# Substitutions in a nanobody against a Streptomyces DUF7848 protein

The target is a DUF7848 domain-containing protein from Streptomyces.

Target sequence: MNDTYALRRFAVVFDTEPDAEPATYRMQCAVCDAFGPTVEAVQGDDKSTLGARIEAAREASDWVRQHRSTNREHFTYRLIETHPYRLAPGEWRR

Starting nanobody (VHH), numbered sequentially along the chain: QVKLEESGGGLVQAGGSLRLSCAASERTFSIAYMAWFRQAPGAEREFVAVIDWRDGSTYYADSVKGRFTISRDNAKVTVYLQMNNLKREDTAVYFCAVASSVGYLLNDENYDYWGQGTQVTVSS

In silico complex, binder last:
């Protein structure tokens, strides 16, 4: 009997490892589907991880005002967020 | 639909400490951020601190950094604000709030649900 059926389970967990991808923030016009720039939440020396995400979201939203200045009837937008997840070892399967 | 109940406020001497609590009536997957705001008499409501439930990361207003600590209890759906080295300017009604998106977390307009507030009074 081999052990090919003894597999390690993996769970999808929020990625808190030091090498995790940064969260990203991006606006999209809901009227014309145009995209603003993708802004990464880059942690600085004096910023917390959440502080970096707050700043990135604020920066991404600057595009909305710019886009509307040339698209005056475009009042609806989407905020697109990406967050890093990782497979982490869980219980072993039999 | 989420009810938030603050507690722990009261009267304390300058330099003292208080711990505020905010309990949510239920855990929903729409609660991603829980925050504290405060409002002194005659002032606008201002941001104090916020915590992200997913990773426990925190962010603080400059005026409280180093003195206040926001934390969570995952089992109780409760957030805390530990307030140390209190000053007279910390006197305010403290409000708990929740949001589902990082949007403008420093802006009270981004928060979906609010508690009724708890009074903190710091005496000289």
């Amino acid at each position: 009997m081999n052990d090919t059926y003894a597999l390690r389970r993996f769970a999808v967990v929020f990625d808190t490892e030091p090498d995790a991808e940064p969260a990203t923030y991006r606006m999209q016009c809901a009227v014309c589907d145009a995209f603003g720039p993708t802004v990464e939440a880059v942690q600085g020396d004096d910023k917390s991880t959440l502080g970096a995400r707050i700043e990135a979201a604020r920066e991404a939203s600057d595009w909305v005002r710019q886009h509307r200045s040339t698209n005056r009837e475009h009042f609806t937008y989407r905020l697109i967020e990406t967050h890093p997840y990782r497979l982490a070892p869980g219980e072993w399967r039999r | 639909q989420v009810k938030l109940e603050e507690s722990g406020g009261g009267l304390v001497q300058a330099g003292g400490s208080l711990r505020l609590s905010c309990a949510a009536s239920e855990r929903t997957f729409s609660i991603a951020y829980m925050a504290w705001f405060r409002q002194a008499p005659g002032a606008e409501r201002e941001f104090v601190a916020v915590i992200d439930w997913r990773d426990g990361s925190t962010y603080y207003a400059d005026s409280v950094k180093g003195r206040f600590t926001i934390s969570r209890d995952n089992a109780k759906v409760t957030v805390y604000l530990q307030m140390n080295n209190l000053k007279r300017e910390d006197t305010a009604v403290y409000f708990c709030a929740v949001a589902s998106s990082v949007g403008y977390l420093l802006n009270d307009e981004n928060y979906d649900y609010w508690g009724q507030g708890t009074q903190v009074t710091v005496s000289s």

The structures here are computed, so every effect on binding is a prediction, not a measurement.

## Round 1: V50F

What does V50F in the binder's CDR2 do? It is predicted to be severely damaging. V50 rests against target L50, and the variant has no reliable binding pose. The aromatic ring is probably too bulky for the space valine occupies.

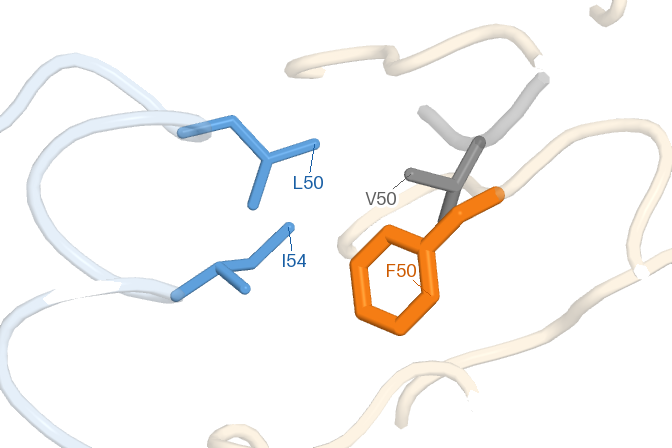
V50F is shown with the old side chain in gray, the new one in orange, and target L50 and I54 in blue. These views use one predicted model apiece and draw its polar contacts as dashes; some don't hold up in repeat predictions, and the text doesn't count them.

## Round 2: Y33E and Y59R

How do Y33E in CDR1 and Y59R in CDR2 fare together? Predicted binding is greatly reduced. Both tyrosines touch target L50, and binder Y59 also covers target G51 and I54. The variant cannot be placed with confidence. Charged groups may suit this nonpolar helix surface poorly, though neither substitution is tested alone.

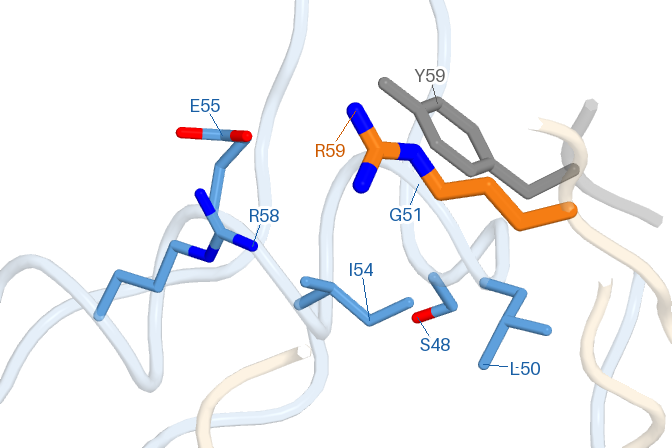
Y59R is shown near target L50, G51, I54 and R58.

## Round 3: Y33V and R54Y

What if Y33V is paired with R54Y in CDR2? The result is a large predicted loss. Binder Y33 lies against target L50, while binder R54 contacts target F14 and hydrogen-bonds to H83. Valine has less reach and tyrosine offers different hydrogen-bond geometry, but without a dependable pose the cause stays open.

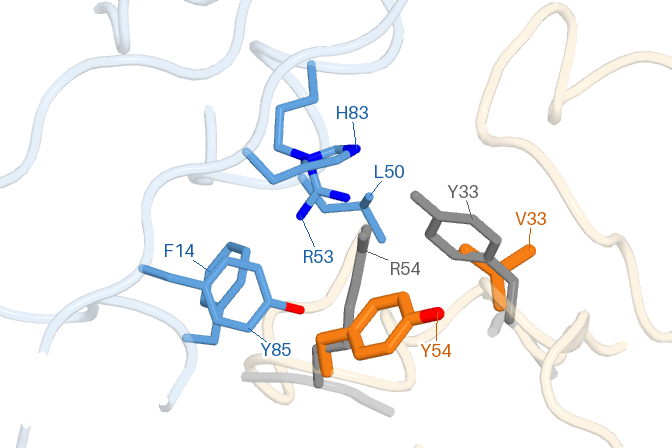
R54Y and Y33V appear with target F14, L50, R53 and H83.

## Round 4: V50S and V102M

What follows from V50S together with V102M in CDR3? The pair is predicted to destabilize the complex. Binder V50 meets target L50, and V102 nestles against target Y25, R53 and I54. No convincing pose emerges. Serine may give up nonpolar contact, or the longer methionine may fit poorly.

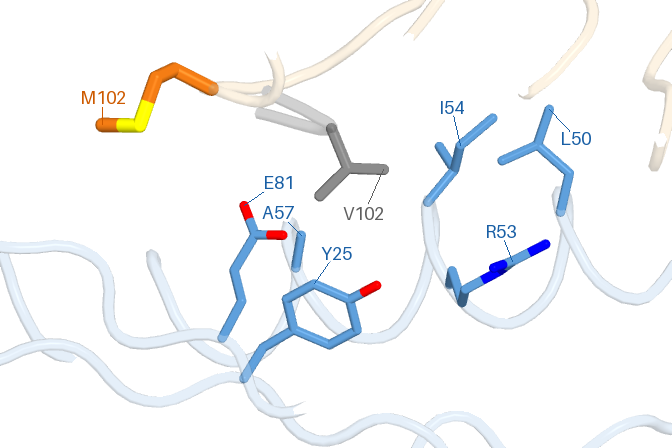
V102M is overlaid on the earlier pose beside target Y25, R53 and I54.

## Round 5: D52N

How much does D52N in CDR2 matter? Predicted binding is sharply reduced. Binder D52 touches target L50 and forms a salt bridge with target R53, whereas the variant finds no trustworthy pose. Asparagine is about the same size but neutral, which suggests that the negative charge is important.

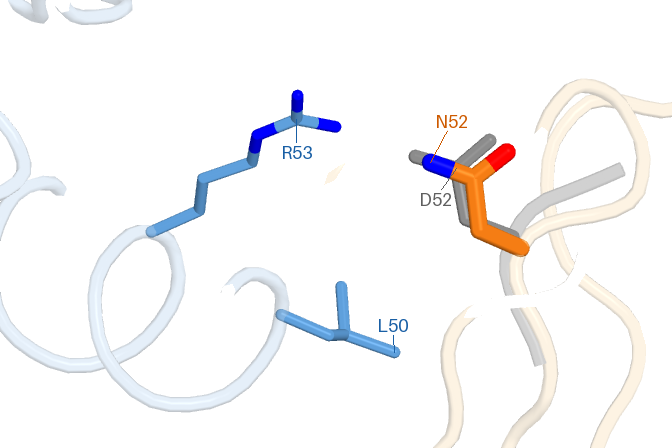
D52N is drawn beside target L50 and R53.

## Round 6: R54E and L105F

What happens when R54E accompanies L105F in CDR3? The combination is predicted to be damaging. Binder R54 contacts target F14 and H83, and L105 contacts target I54. The new arrangement is uncertain, so the charge reversal, the bulkier ring or both could be responsible.

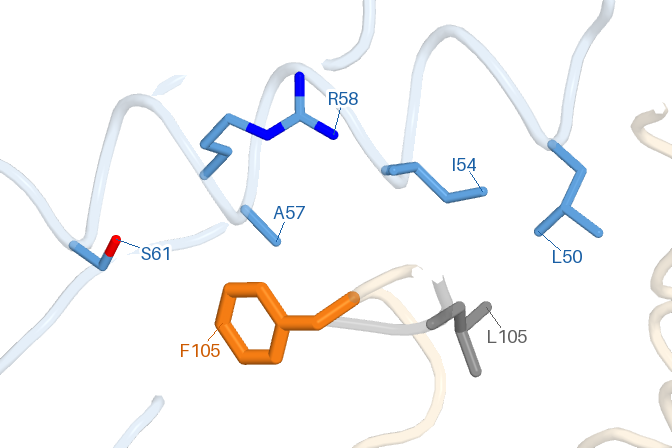
L105F is overlaid on the earlier pose near target L50, I54 and A57.

## Round 7: S57I and V102E

How does the complex respond to S57I in CDR2 with V102E? They are predicted to destabilize it greatly. Isoleucine lacks the hydroxyl of binder S57, which hydrogen-bonds to target R53. Glutamate puts a charge where V102 lies against target Y25 and I54. Either could be costly, and no reliable pose is available to separate them.

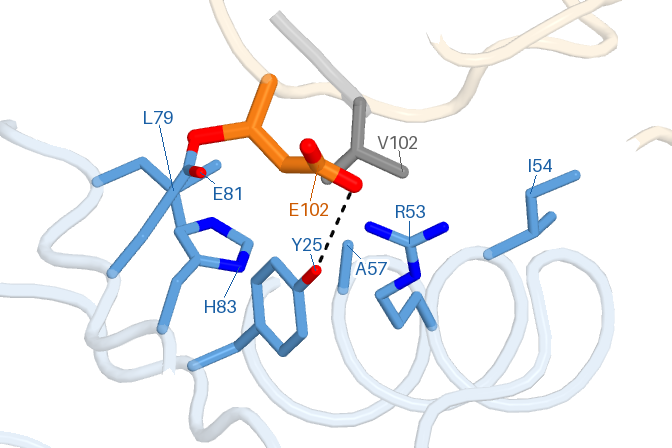
V102E is shown among target Y25, R53, I54 and E81.

## Round 8: R54N and V102P

What is the effect of R54N with V102P? Predicted binding is reduced. The variant's placement is unresolved, but asparagine may be too short to reach target F14 and H83 as arginine does. Proline may also constrain CDR3 where valine meets target Y25, R53 and I54.

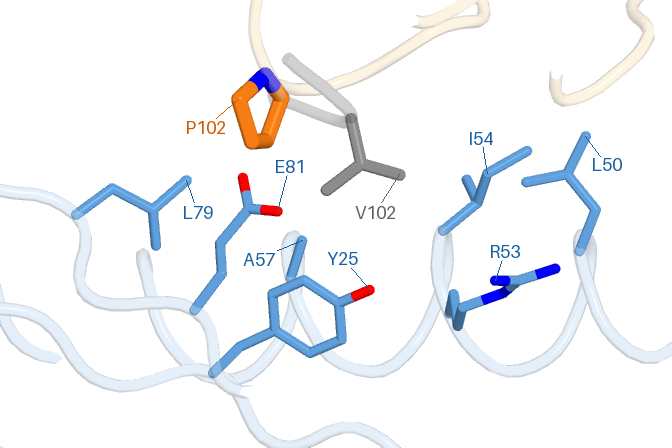
V102P is superimposed on the earlier pose with target Y25, R53 and I54.

## Round 9: D55W and Y59L

What do D55W and Y59L, both in CDR2, bring? They bring a predicted loss. Binder D55 touches target F14 and makes a second salt bridge to target R53, which tryptophan cannot form. Leucine may cover target L50, G51 and I54 less well than a ring. Both explanations are tentative, since the variant has no clear pose.

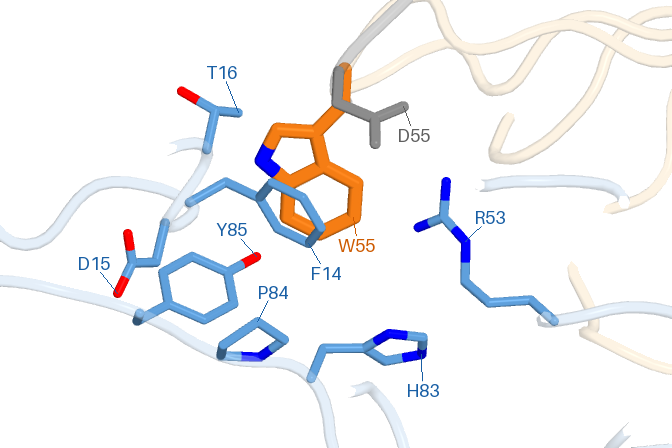
D55W is overlaid on the earlier pose near target F14, R53 and H83.

## Round 10: V102I

What does V102I do on its own? It is predicted to be advantageous. Isoleucine keeps valine's contacts with target Y25, R53 and I54, reaches target A57 and E81, and gains a backbone hydrogen bond to E81. One extra carbon seems to fill spare room while preserving the branched shape. This variant replaces the starting nanobody as the best design so far.

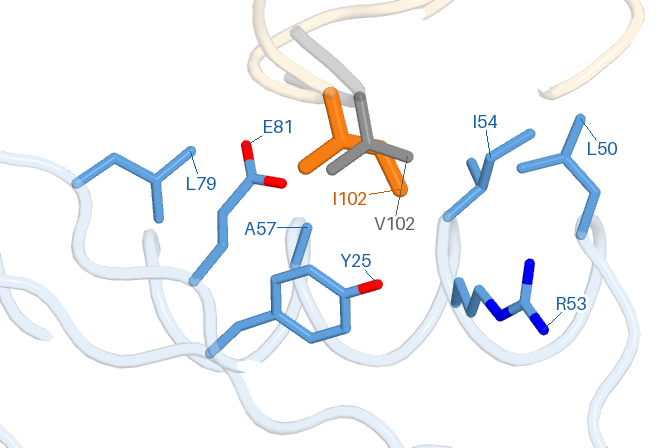
V102I is shown with target Y25, R53, I54, A57 and E81.

## Round 11: S57P and Y59N

How do S57P and Y59N affect the best design so far? Predicted binding is reduced. Binder position 57 trades its hydrogen bond to target R53 for packing against T49 and L50, while position 59 keeps target L50 and I54 but loses G51. Target E81 gains a hydrogen bond from binder Y33 and a salt bridge from binder R54, apparently too little to compensate.

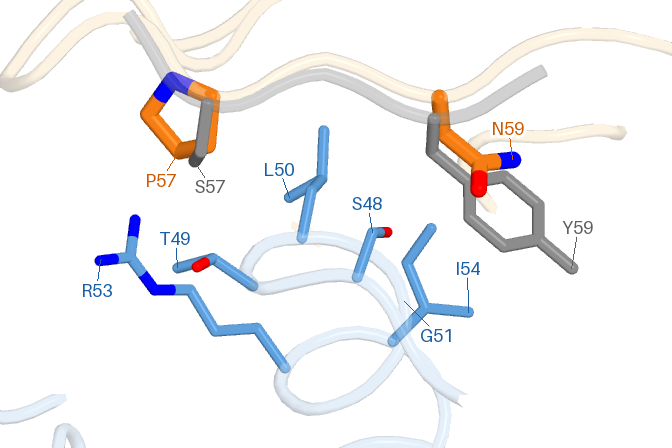
Y59N and S57P appear beside target T49, L50, G51, R53 and I54.

## Round 12: D52T and R54F

What comes of combining D52T and R54F? The pair is predicted to be damaging. Binder T52 only grazes target L50 and R53, losing the salt bridge. Binder F54 still contacts target F14 and H83 but drops the hydrogen bond to H83. These polar losses plausibly outweigh a new hydrogen bond from binder Y33 to target E81.

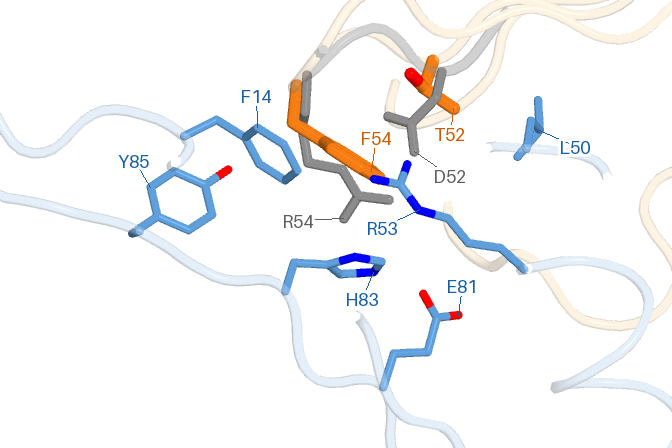
R54F and D52T are drawn with target F14, L50, R53 and H83.

## Round 13: Y59F and Y104L

What about Y59F with Y104L in CDR3? They are predicted to be tolerated, but are not carried forward. Binder F59 covers target L50, G51 and I54 as tyrosine does, suggesting that the ring matters more than the hydroxyl. Binder Y104 only brushes target S61 in the best design so far, and leucine there makes no lasting contact.

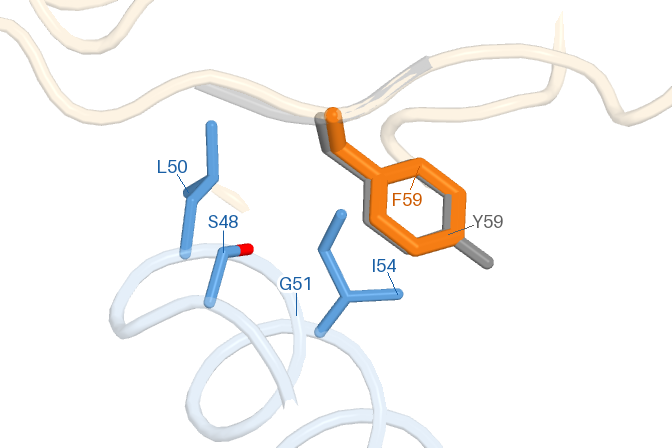
Y59F is shown beside target S48, L50, G51 and I54.

## Round 14: G103L and L105I

How do the CDR3 substitutions G103L and L105I fare? They are predicted to stabilize the complex, and both join the best design so far. Binder G103 hardly reaches the target, whereas leucine sits against target M27, A57 and L79. Binder position 105 keeps target I54 but loses L50.

Binder R54 and D55 also lose their packing against target F14, and I102 no longer contacts target A57. The new nonpolar contacts may outweigh these losses, although neither substitution is isolated.

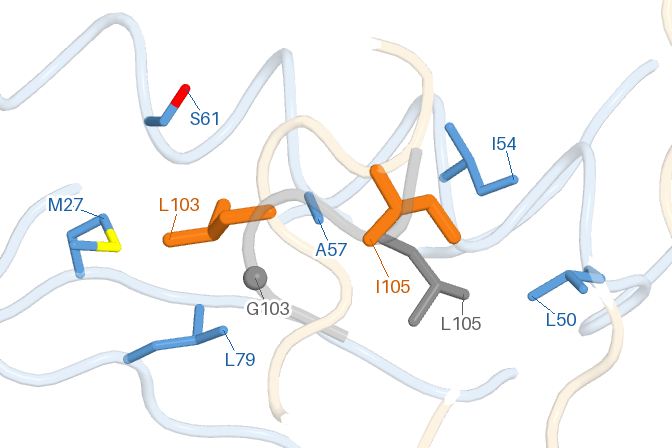
G103L and L105I appear with target M27, L50, I54, A57 and L79.

## Round 15: L103Q

What does L103Q do? It produces a predicted loss. Glutamine keeps target L79 and hydrogen-bonds to target S61, but gives up M27 and A57. Binder Y104 loses its own bond to S61, while binder R54 regains target F14. This patch appears to favor a nonpolar side chain at position 103.

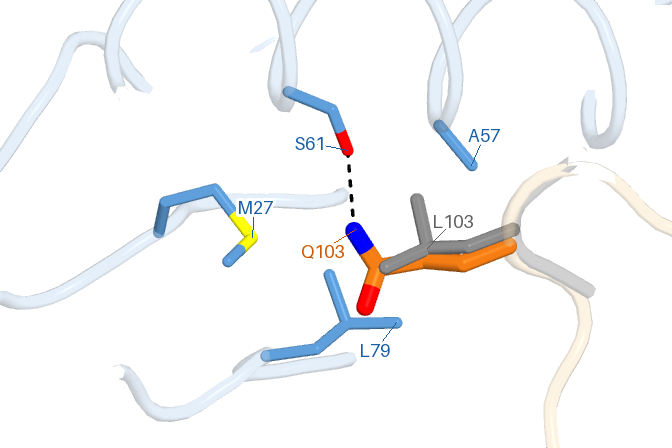
L103Q is drawn among target M27, A57, S61 and L79.

## Round 16: N110G

How does N110G in CDR3 affect the complex? Predicted binding is essentially unchanged, and the best design so far stays as it is. Neither residue holds a contact with the target. The hydrogen bond from binder Y104 to target S61 disappears, which suggests that it contributes little.

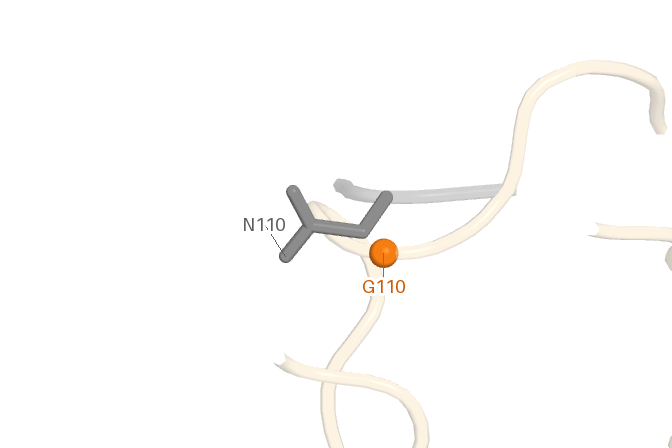
N110G is shown with no target residue near enough to draw.

## Round 17: V50K and S57V

What results from V50K with S57V? Predicted binding is greatly reduced. Binder V50 lightly touches target L50 and I54, and binder S57 hydrogen-bonds to target R53. The variant lacks a credible pose. Lysine may force a long, charged side chain against a nonpolar surface, and removing serine's hydroxyl may add to the cost.

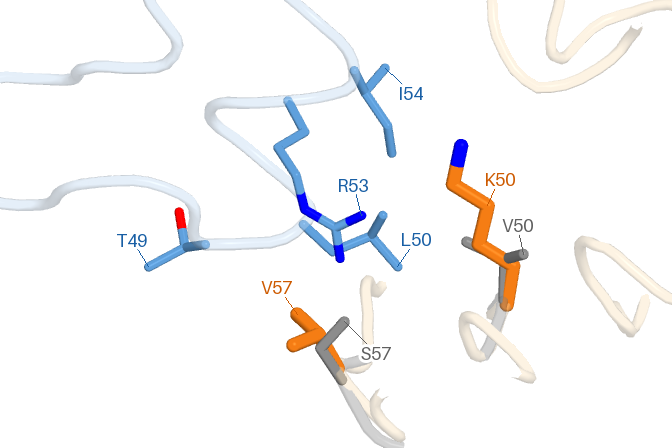
S57V and V50K are overlaid on the earlier pose with target T49, L50, R53 and I54.

## Round 18: D52E and N110G

What happens when D52E accompanies N110G? Predicted binding is improved, and both are carried forward. Binder E52 retains the contact with target L50 and the salt bridge to R53, and now also packs against R53. Binder R54 and D55 regain target F14, and R54 no longer sits close to the like charge of R53. Binder S57 exchanges its bond to R53 for contact with target T49, and Y104 loses its bond to target S61.

Since N110G alone makes little difference, D52E probably drives the gain, perhaps because the longer side chain positions its charge better.

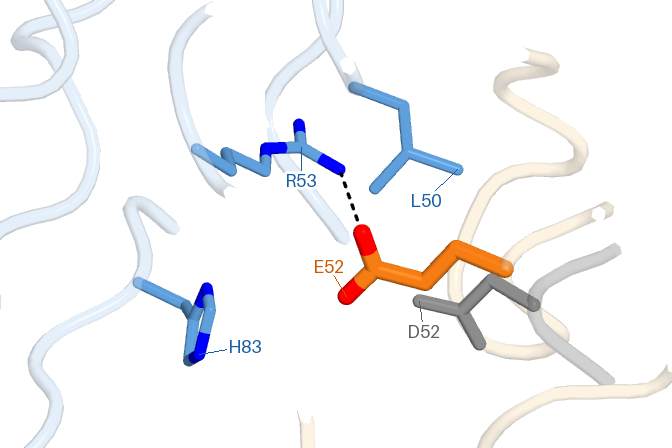
D52E is shown with target L50, R53 and H83.

## Round 19: I31R and D108E

What do I31R in CDR1 and D108E in CDR3 change? They are predicted to be tolerated, with no clear gain, and are not kept. Neither position contacts the target consistently before or after substitution, which likely explains the result.

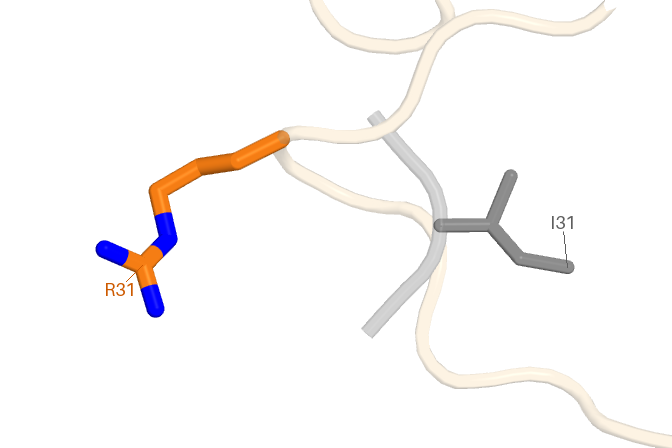
I31R is shown with the old binder overlaid on the new pose and no target residue near enough to draw.

## The final design

The best design overall comes from round 18 and carries D52E, V102I, G103L, L105I and N110G. Its predicted binding is greatly improved over the starting nanobody, and its interface is modeled with confidence.

Final sequence: QVKLEESGGGLVQAGGSLRLSCAASERTFSIAYMAWFRQAPGAEREFVAVIEWRDGSTYYADSVKGRFTISRDNAKVTVYLQMNNLKREDTAVYFCAVASSILYILNDEGYDYWGQGTQVTVSS

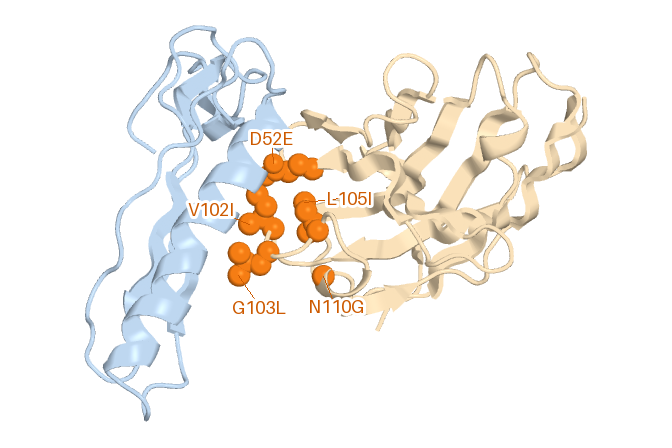
The whole complex shows the target in pale blue, the binder in pale orange, and side chains that differ from the start as orange spheres.

## What this target wants from a binder

In CDR2, the predictions favor negative charge beside target R53. Glutamate does best among the residues tried at binder position 52, and D55 supplies a second salt bridge. Tyrosine or phenylalanine at 59 covers target L50, G51 and I54. Binder R54 contacts target F14 and hydrogen-bonds to H83, while T58 makes a backbone hydrogen bond to target S48.

In CDR3, the predictions favor branched nonpolar side chains. Binder I102 fits against target Y25, R53, I54 and A57, binder L103 against target A57 and L79, and binder I105 and L106 against target I54. Binder positions 31, 104, 108 and 110 appear more permissive.

The clearest things to avoid are losing the charge at 52, a bulky ring at 50, and polar glutamine in place of L103. Serine or lysine at 50, nonaromatic residues at 59, methionine, glutamate or proline at 102, and the replacements tried at 33, 54, 55 and 57 also accompany predicted losses, but only in pairs, so their individual costs remain uncertain.